A nanobody against an archaeal Sm protein, mutant by mutant

The starting design was a nanobody modelled against the strands of an Sm domain-containing protein from Candidatus Lokiarchaeota.

Target sequence: MPPSHDPIATLGTSLGKQVIIKCKRHKTFTGILKSFNTHLNVLLEDVSYAFFERSTEEENAALIEKSENFDRIVLRGDSIVFIGLK

Starting nanobody: QVKLQESGGGLVQPGESLTLSCAVSVRSLSSFIMGWYRQAPGKQREMVASIFPGGSTNYLDSVKGRFTVSRDNTKNTVKLQMNSLKPEDTAIYYCNADLVRGFRVYDYWGQGTQVTVSS

The two are predicted to dock like this:
């Protein structure tokens, strides 16, 4: 039985480290894990949010990577799908 | 405007204890994640301890079991009990208040208090 799918244990070992957090609706955040609570609300610092949009409305339009930066944010635990080290 | 004032720093010998205190000029700490950070000369600032409004805490691995963060929401104070101090704990210690509004966080910082553990 592989251990390690416990999100609290994963977060505990990742304090002060850069993490990648995938949320619902294909949202992805990368940042430094500063703290979290037992509801998996997560405080991140130096955050990059990256996503893809099509460059035009056409079906075969190229995907364009877009990003948004935040100094500090809180991600709600109920929106998180996956947490990993970067 | 949120103001933070740290106190309790000083010079101690290895193995001794200090209590840091942070007074926060707000009506209520209920929307704040409180934290203690430290910065030693030539190093990056690092989170030492944090505490959520509901009481959940996080600690830097190297201080677990020695340091305890607590908050008093009626006095709007946060304390860091520092036991079994080591020379490696020498740093300026900063109180931090993170105001959570939605997903956005607005951070506030004190001026810091020096802790020196003699080698």

Numbering runs sequentially along each chain, and residues belong to the nanobody unless marked as the target's. In CDR2, Phe52, Ser56 and Asn58 covered target Ser35, Phe36 and Asn37. In CDR3, Val100, Phe103 and Val105 lay against a mostly hydrophobic patch including target Phe70, Ile73 and Val74, while Asp98 formed a salt bridge with target Arg72. Framework Tyr37 hydrogen-bonded to the same arginine. All structures and binding effects here were computed from a model's assessment of the interface, not measured.

The first mutant combined p.Asn58Asp in CDR2 with p.Phe103Asp in CDR3, and predicted binding was weaker. Asn58 had touched target Leu15, Ser35 and Phe36, and Phe103 had rested on target Phe70 and Ile73. Carboxylates probably suited these partly greasy surroundings poorly, but the mutant could not be placed reliably. The start remained the working design.

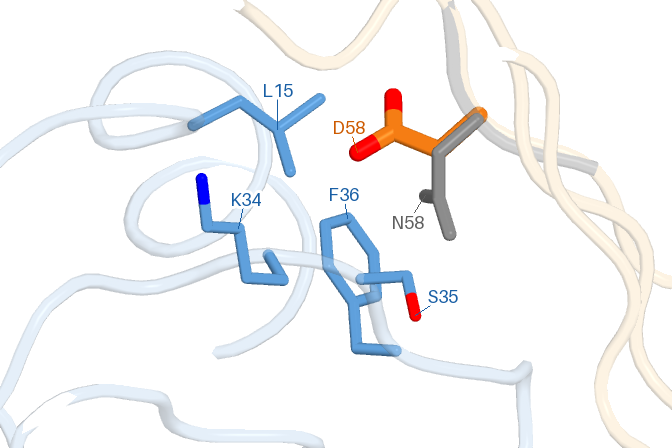
Position 58 in p.Asn58Asp, overlaid on the earlier pose, with the old side chain gray, the new one orange and target Leu15, Lys34, Ser35 and Phe36 blue. Throughout, dashed lines are the polar contacts of just the one model drawn; the text goes by what most predictions agree on, which may be fewer bonds.

With p.Asp98Thr in CDR3, predicted affinity was much lower. Threonine has no charge with which to replace the salt bridge to target Arg72, a likely reason that no dependable complex emerged.

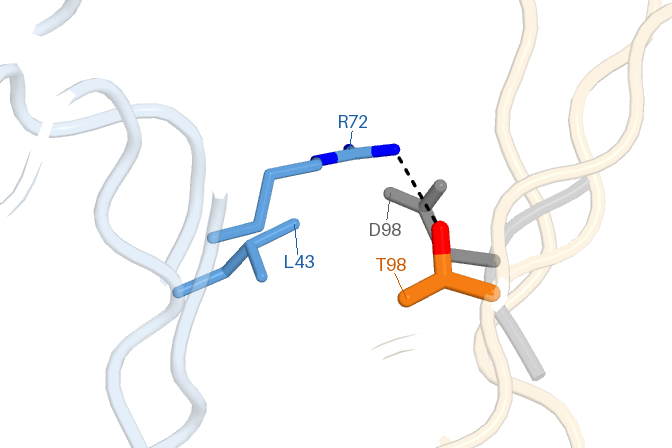
The p.Asp98Thr mutation beside target Leu43 and Arg72.

At the same position, p.Asp98Tyr was predicted to be severely damaging. The binding mode again became uncertain, suggesting that a large aromatic side chain was no substitute for a negative charge opposite target Arg72.

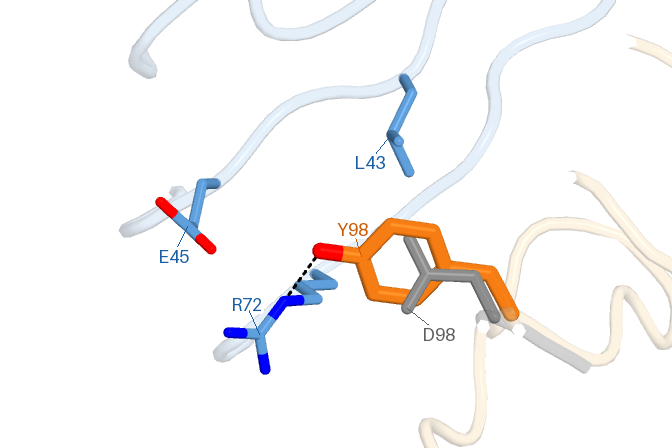
The p.Asp98Tyr mutation with target Leu43, Glu45 and Arg72.

Pairing p.Phe52Tyr in CDR2 with p.Asp107Ile in CDR3 left predicted binding about the same. Tyr52 kept the ring's packing and added hydrogen bonds to target Ser35, Phe36 and Asn41, while Ile107 lay against target Arg72 as aspartate had. Elsewhere, Asn96 gained a hydrogen bond to that arginine, but Asn58 lost its packing against target Phe36 and Val105 against target Leu43. Gains and losses may have cancelled, and neither mutation was kept.

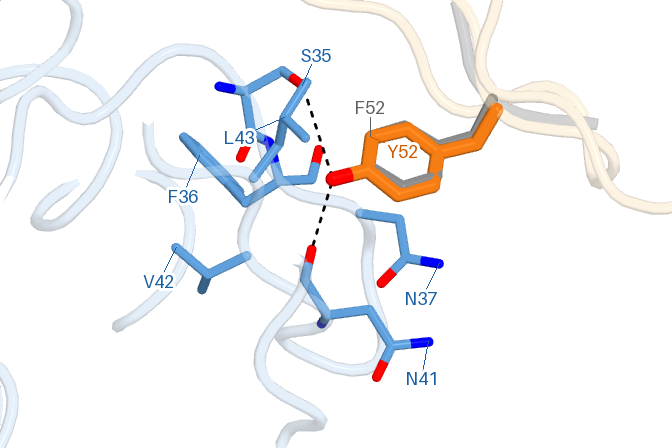
The p.Phe52Tyr mutation among target Ser35, Phe36, Asn37 and Asn41.

On its own, p.Asn58Asp made the nanobody far less likely to bind, by the model. The neutral asparagine had hydrogen-bonded to the backbone of target Phe36, next to target Leu15, where shielding a charge from water may be costly. Without a trustworthy structure, it was unclear why the drop exceeded that of the earlier double mutant.

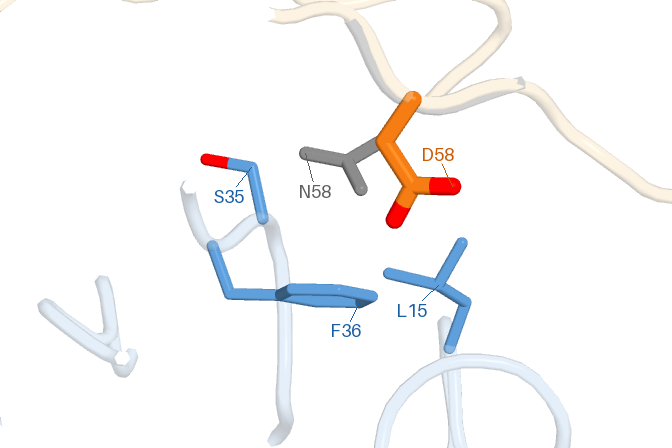
The p.Asn58Asp mutation overlaid on the earlier pose, with target Leu15, Ser35 and Phe36.

The mutant carrying p.Ile33Met in CDR1 and p.Asn96Asp in CDR3 had much weaker predicted binding. Ile33 had only grazed target Ser35, Leu43 and Val74, and Asn96 had just reached target Arg72. The model found no convincing arrangement, and those faint contacts explained neither the size of the loss nor which mutation caused it.

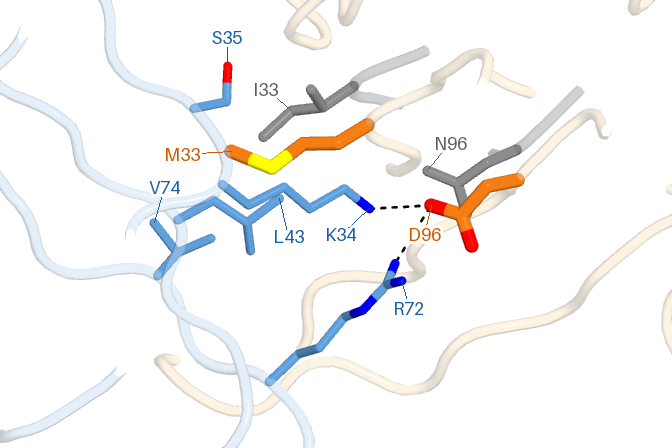
The p.Ile33Met and p.Asn96Asp mutations with target Ser35, Leu43, Arg72 and Val74.

Next, p.Phe52Leu sharply lowered predicted affinity. The phenyl ring had lain across target Ser35, Phe36 and Asn37, and with leucine the docking was unresolved. Hydrophobicity alone seemed insufficient, perhaps because a branched side chain lacks a ring's broad, flat face.

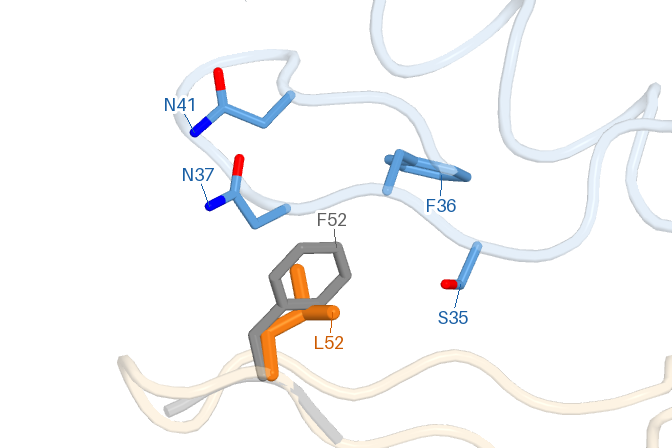
The p.Phe52Leu mutation superposed on the earlier pose, near target Ser35, Phe36, Asn37 and Asn41.

For p.Asn58Tyr, the prediction was much weaker binding. No reliable complex showed what replaced asparagine's hydrogen bond to the backbone of target Phe36. Tyrosine may have been too bulky for a site that fitted a small amide.

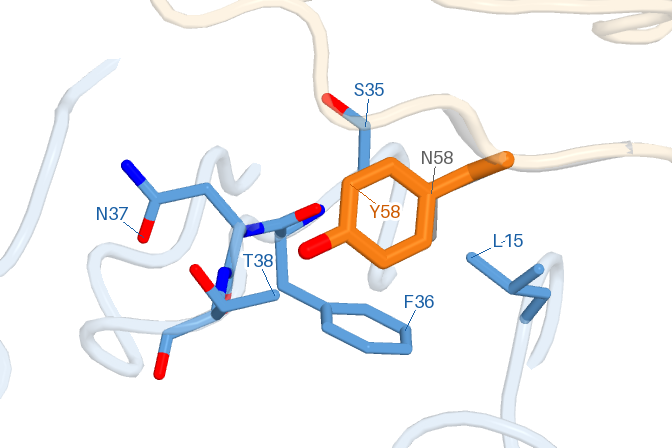
The p.Asn58Tyr mutation laid onto the earlier pose, with target Leu15 and Ser35 through Thr38.

Together, p.Phe103Trp and p.Asp107Ala in CDR3 were predicted to be advantageous, and this mutant became the working design. Trp103 preserved the packing against target Phe70 and Ile73 and the backbone-to-backbone hydrogen bond with target Val74. Ala107 largely withdrew from target Arg72, and Ser50 gained a hydrogen bond to target Ser35. The larger ring may have covered the hydrophobic patch better, but neither mutation was tested alone.

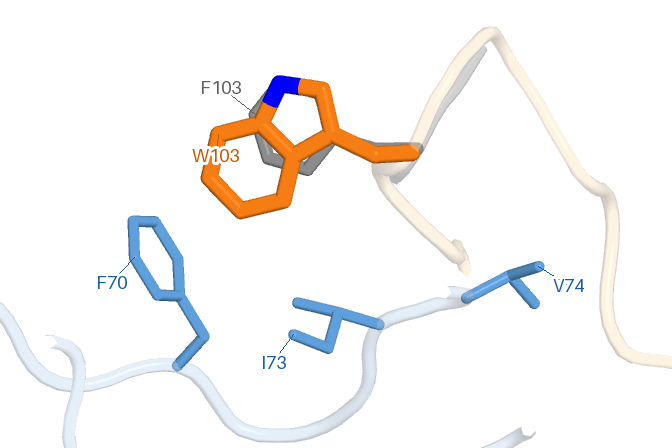
The p.Phe103Trp mutation against target Phe70, Ile73 and Val74.

On this background, p.Phe52Arg made binding far less likely, by the model. A flexible, charged chain replaced the ring over target Ser35, Phe36 and Asn37, and the nanobody had no well-defined placement. As with leucine, the missing aromatic face was a plausible cause.

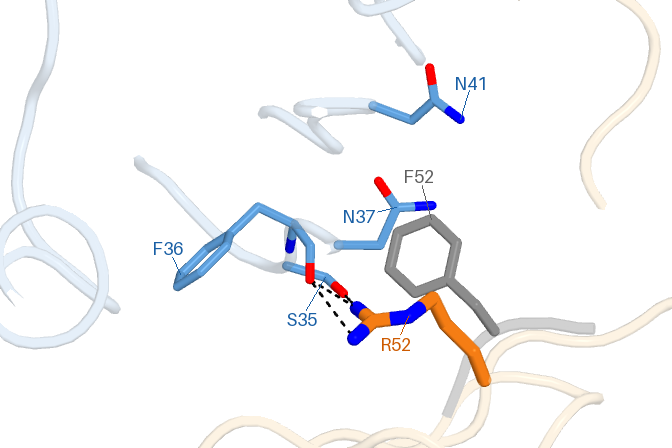
The p.Phe52Arg mutation with target Ser35, Phe36, Asn37 and Asn41.

The CDR2 mutation p.Gly54Asp gave higher predicted affinity and joined the working design. Glycine had made no consistent contact, whereas aspartate touched target Asn37 and hydrogen-bonded to it. An asparagine amide can donate a hydrogen bond to a carboxylate, which may explain why aspartate suited this spot.

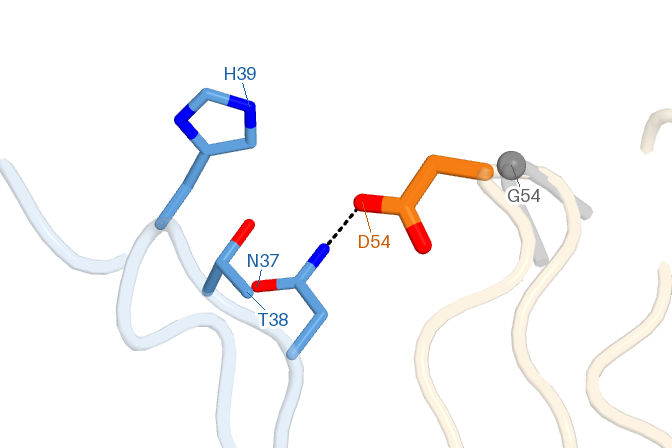
The p.Gly54Asp mutation near target Asn37, Thr38 and His39.

With p.Phe52Trp, predicted binding was stronger, and the mutation was carried forward. Tryptophan still covered target Ser35, Phe36 and Asn37, but also reached target Asn41, Val42 and Val74 and hydrogen-bonded to target Ser35 and the Phe36 backbone. Its indole probably helped by combining a wider face with a polar NH. Framework Arg45 also gained a salt bridge to target Glu45, though it came near the similarly charged target Arg72.

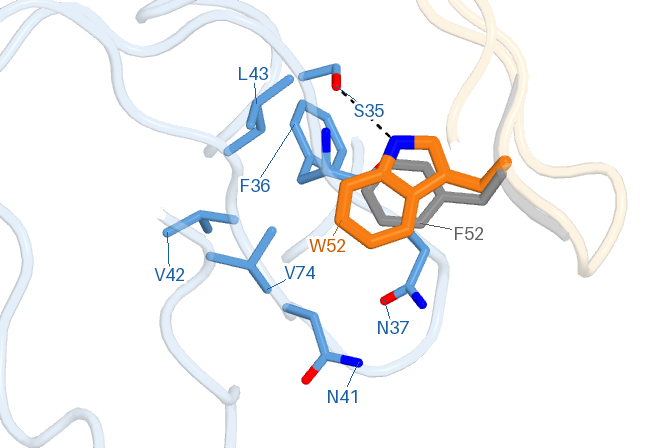
The p.Phe52Trp mutation among target Ser35, Phe36, Asn37, Asn41, Val42 and Val74.

Combining p.Ser56Trp in CDR2 with p.Asp98Glu lowered predicted affinity. Trp56 reached target Ile8 and exchanged serine's hydrogen bond to the backbone of target Thr38 for one to target Phe36. Glu98 kept the salt bridge to target Arg72 and touched target Leu43, while Arg45 lost its bridge to target Glu45. More packing did not mean a better fit, though neither mutation could be singled out. Both were dropped.

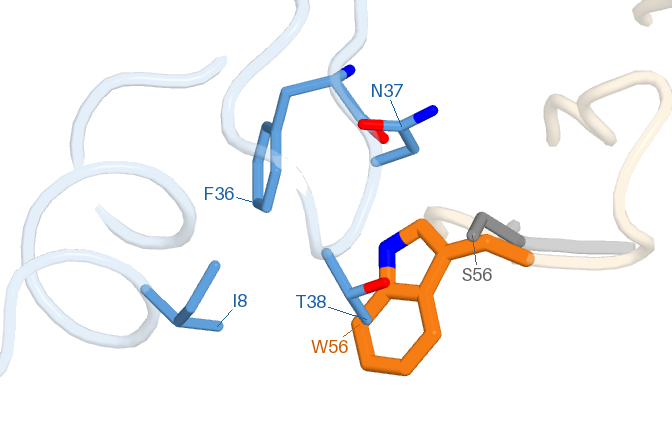
The p.Ser56Trp mutation with target Ile8, Phe36, Asn37 and Thr38.

The pair p.Trp52Thr and p.Trp103Asn was predicted to be highly damaging. Small polar residues replaced the rings over target Phe36 and Phe70, and the model could not settle on a complex. Both patches presumably lost much of their buried surface.

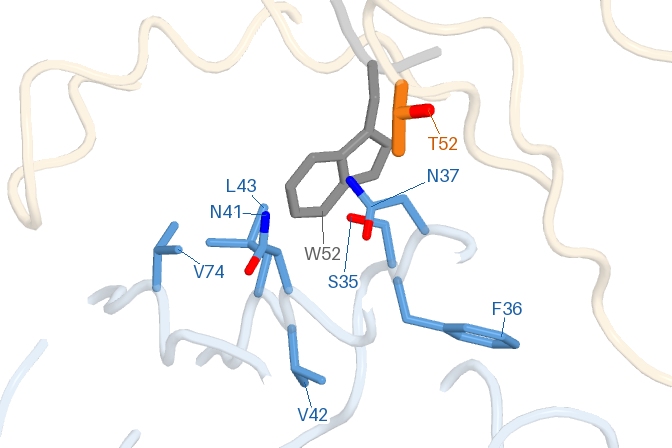
The p.Trp52Thr mutation beside target Ser35, Phe36, Asn37, Asn41 and Val74.

When p.Asn58Asp was made in the updated working design, predicted binding was weaker. Asp58 retained asparagine's contacts, including the hydrogen bond to the backbone of target Phe36, so local contacts did not explain the decline. The cost of burying a charge remained plausible, and the bridge from Arg45 to target Glu45 also disappeared.

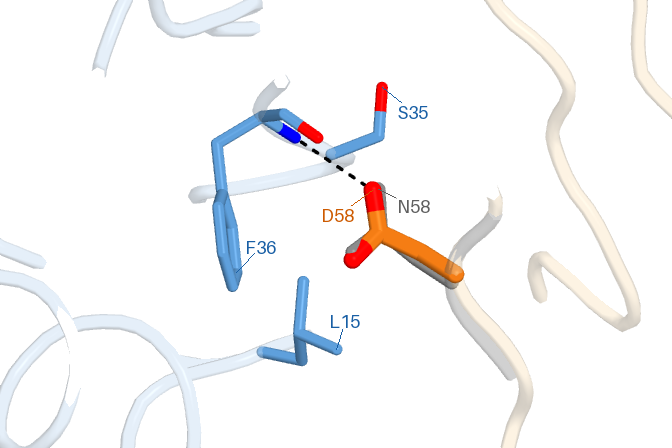
The p.Asn58Asp mutation with target Leu15, Ser35 and Phe36.

A mutant with p.Ile33Val and p.Asp98Ala was less likely to bind, by the model. Position 33 stayed marginal, while alanine gave up the salt bridge to target Arg72. Target Glu45 lost its bridge to Arg45 but gained a hydrogen bond from Tyr37. The missing charge at position 98 fitted the earlier single mutants, although its effect was not isolated here.

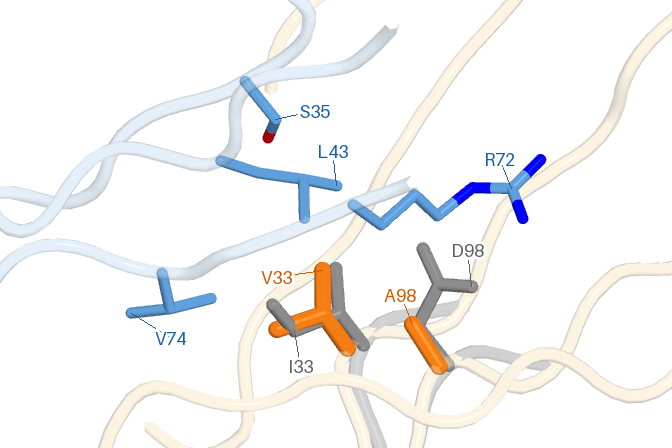
The p.Asp98Ala and p.Ile33Val mutations with target Ser35, Leu43, Arg72 and Val74.

Introducing p.Ser30Thr in CDR1 alongside the reversion p.Trp52Phe gave lower predicted affinity. Position 30 had no persistent contact either way. Phe52 lacked tryptophan's hydrogen bonds and its reach to target Val42 and Val74, making the reversion the likelier cause.

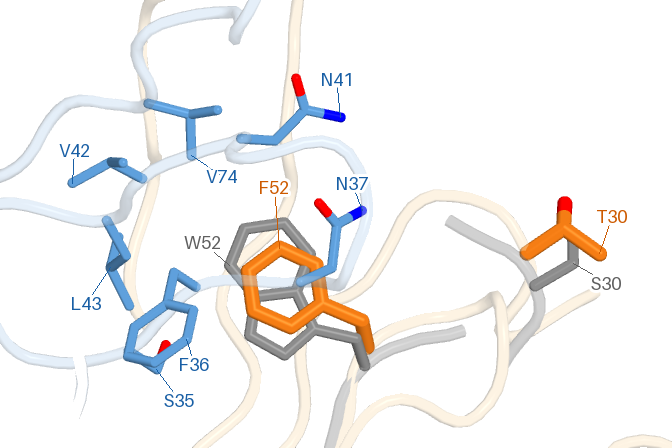
The p.Trp52Phe and p.Ser30Thr mutations with target Ser35, Phe36, Asn37, Val42 and Val74.

With p.Asn58Asp and p.Trp103Gly, predicted binding was far weaker. Gly103 kept the backbone hydrogen bond to target Val74 but had no side chain to cover target Phe70 and Ile73. Asp58 gained a hydrogen bond to target Ser35 and lost packing against target Phe36. The drop exceeded that for p.Asn58Asp alone in this background, suggesting that the ring at position 103 mattered.

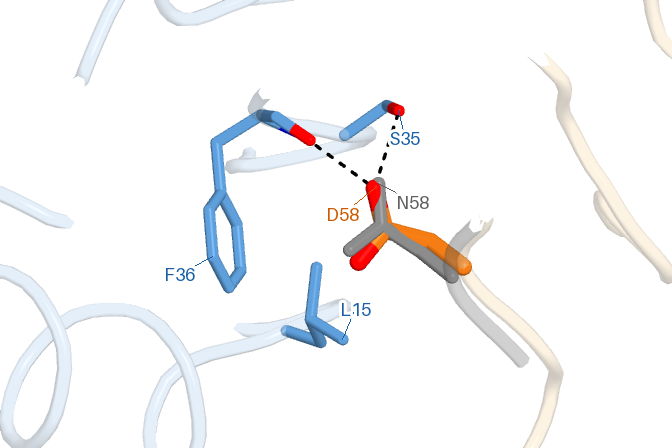
The p.Asn58Asp mutation next to target Leu15, Ser35 and Phe36.

The best design overall carried p.Phe52Trp, p.Gly54Asp, p.Phe103Trp and p.Asp107Ala. Its interface was confidently modelled, and its predicted binding was far stronger than the start's.

Final nanobody: QVKLQESGGGLVQPGESLTLSCAVSVRSLSSFIMGWYRQAPGKQREMVASIWPDGSTNYLDSVKGRFTVSRDNTKNTVKLQMNSLKPEDTAIYYCNADLVRGWRVYAYWGQGTQVTVSS

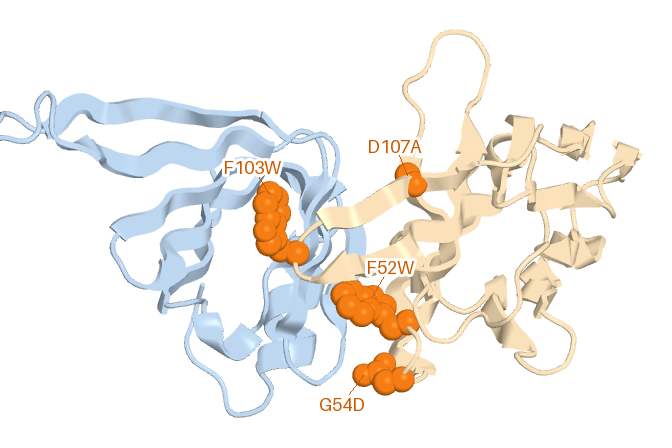
The whole final complex, with the target pale blue, the nanobody pale orange and the side chains that differ from the start as orange spheres.

Against this target, the predictions favored two aromatic anchors and a salt bridge. Position 52 did best with tryptophan spread over target Ser35, Phe36, Asn37 and their neighbors. Position 103 suited a large ring on target Phe70 and Ile73, with its backbone bonded to target Val74 and with Val100 and Val105 packing nearby. Position 98 favored aspartate opposite target Arg72, and position 58 a small, neutral asparagine against the backbone of target Phe36. Aspartate at 54 helped when introduced, although its contact with target Asn37 was not a steady feature of the final interface. Position 107 did not appear to need its charge.

The predictions argued against leucine or arginine at 52, uncharged residues at 98, and aspartate or tyrosine at 58. Small or polar residues at 103 also fared poorly, though these were seen only alongside other mutations.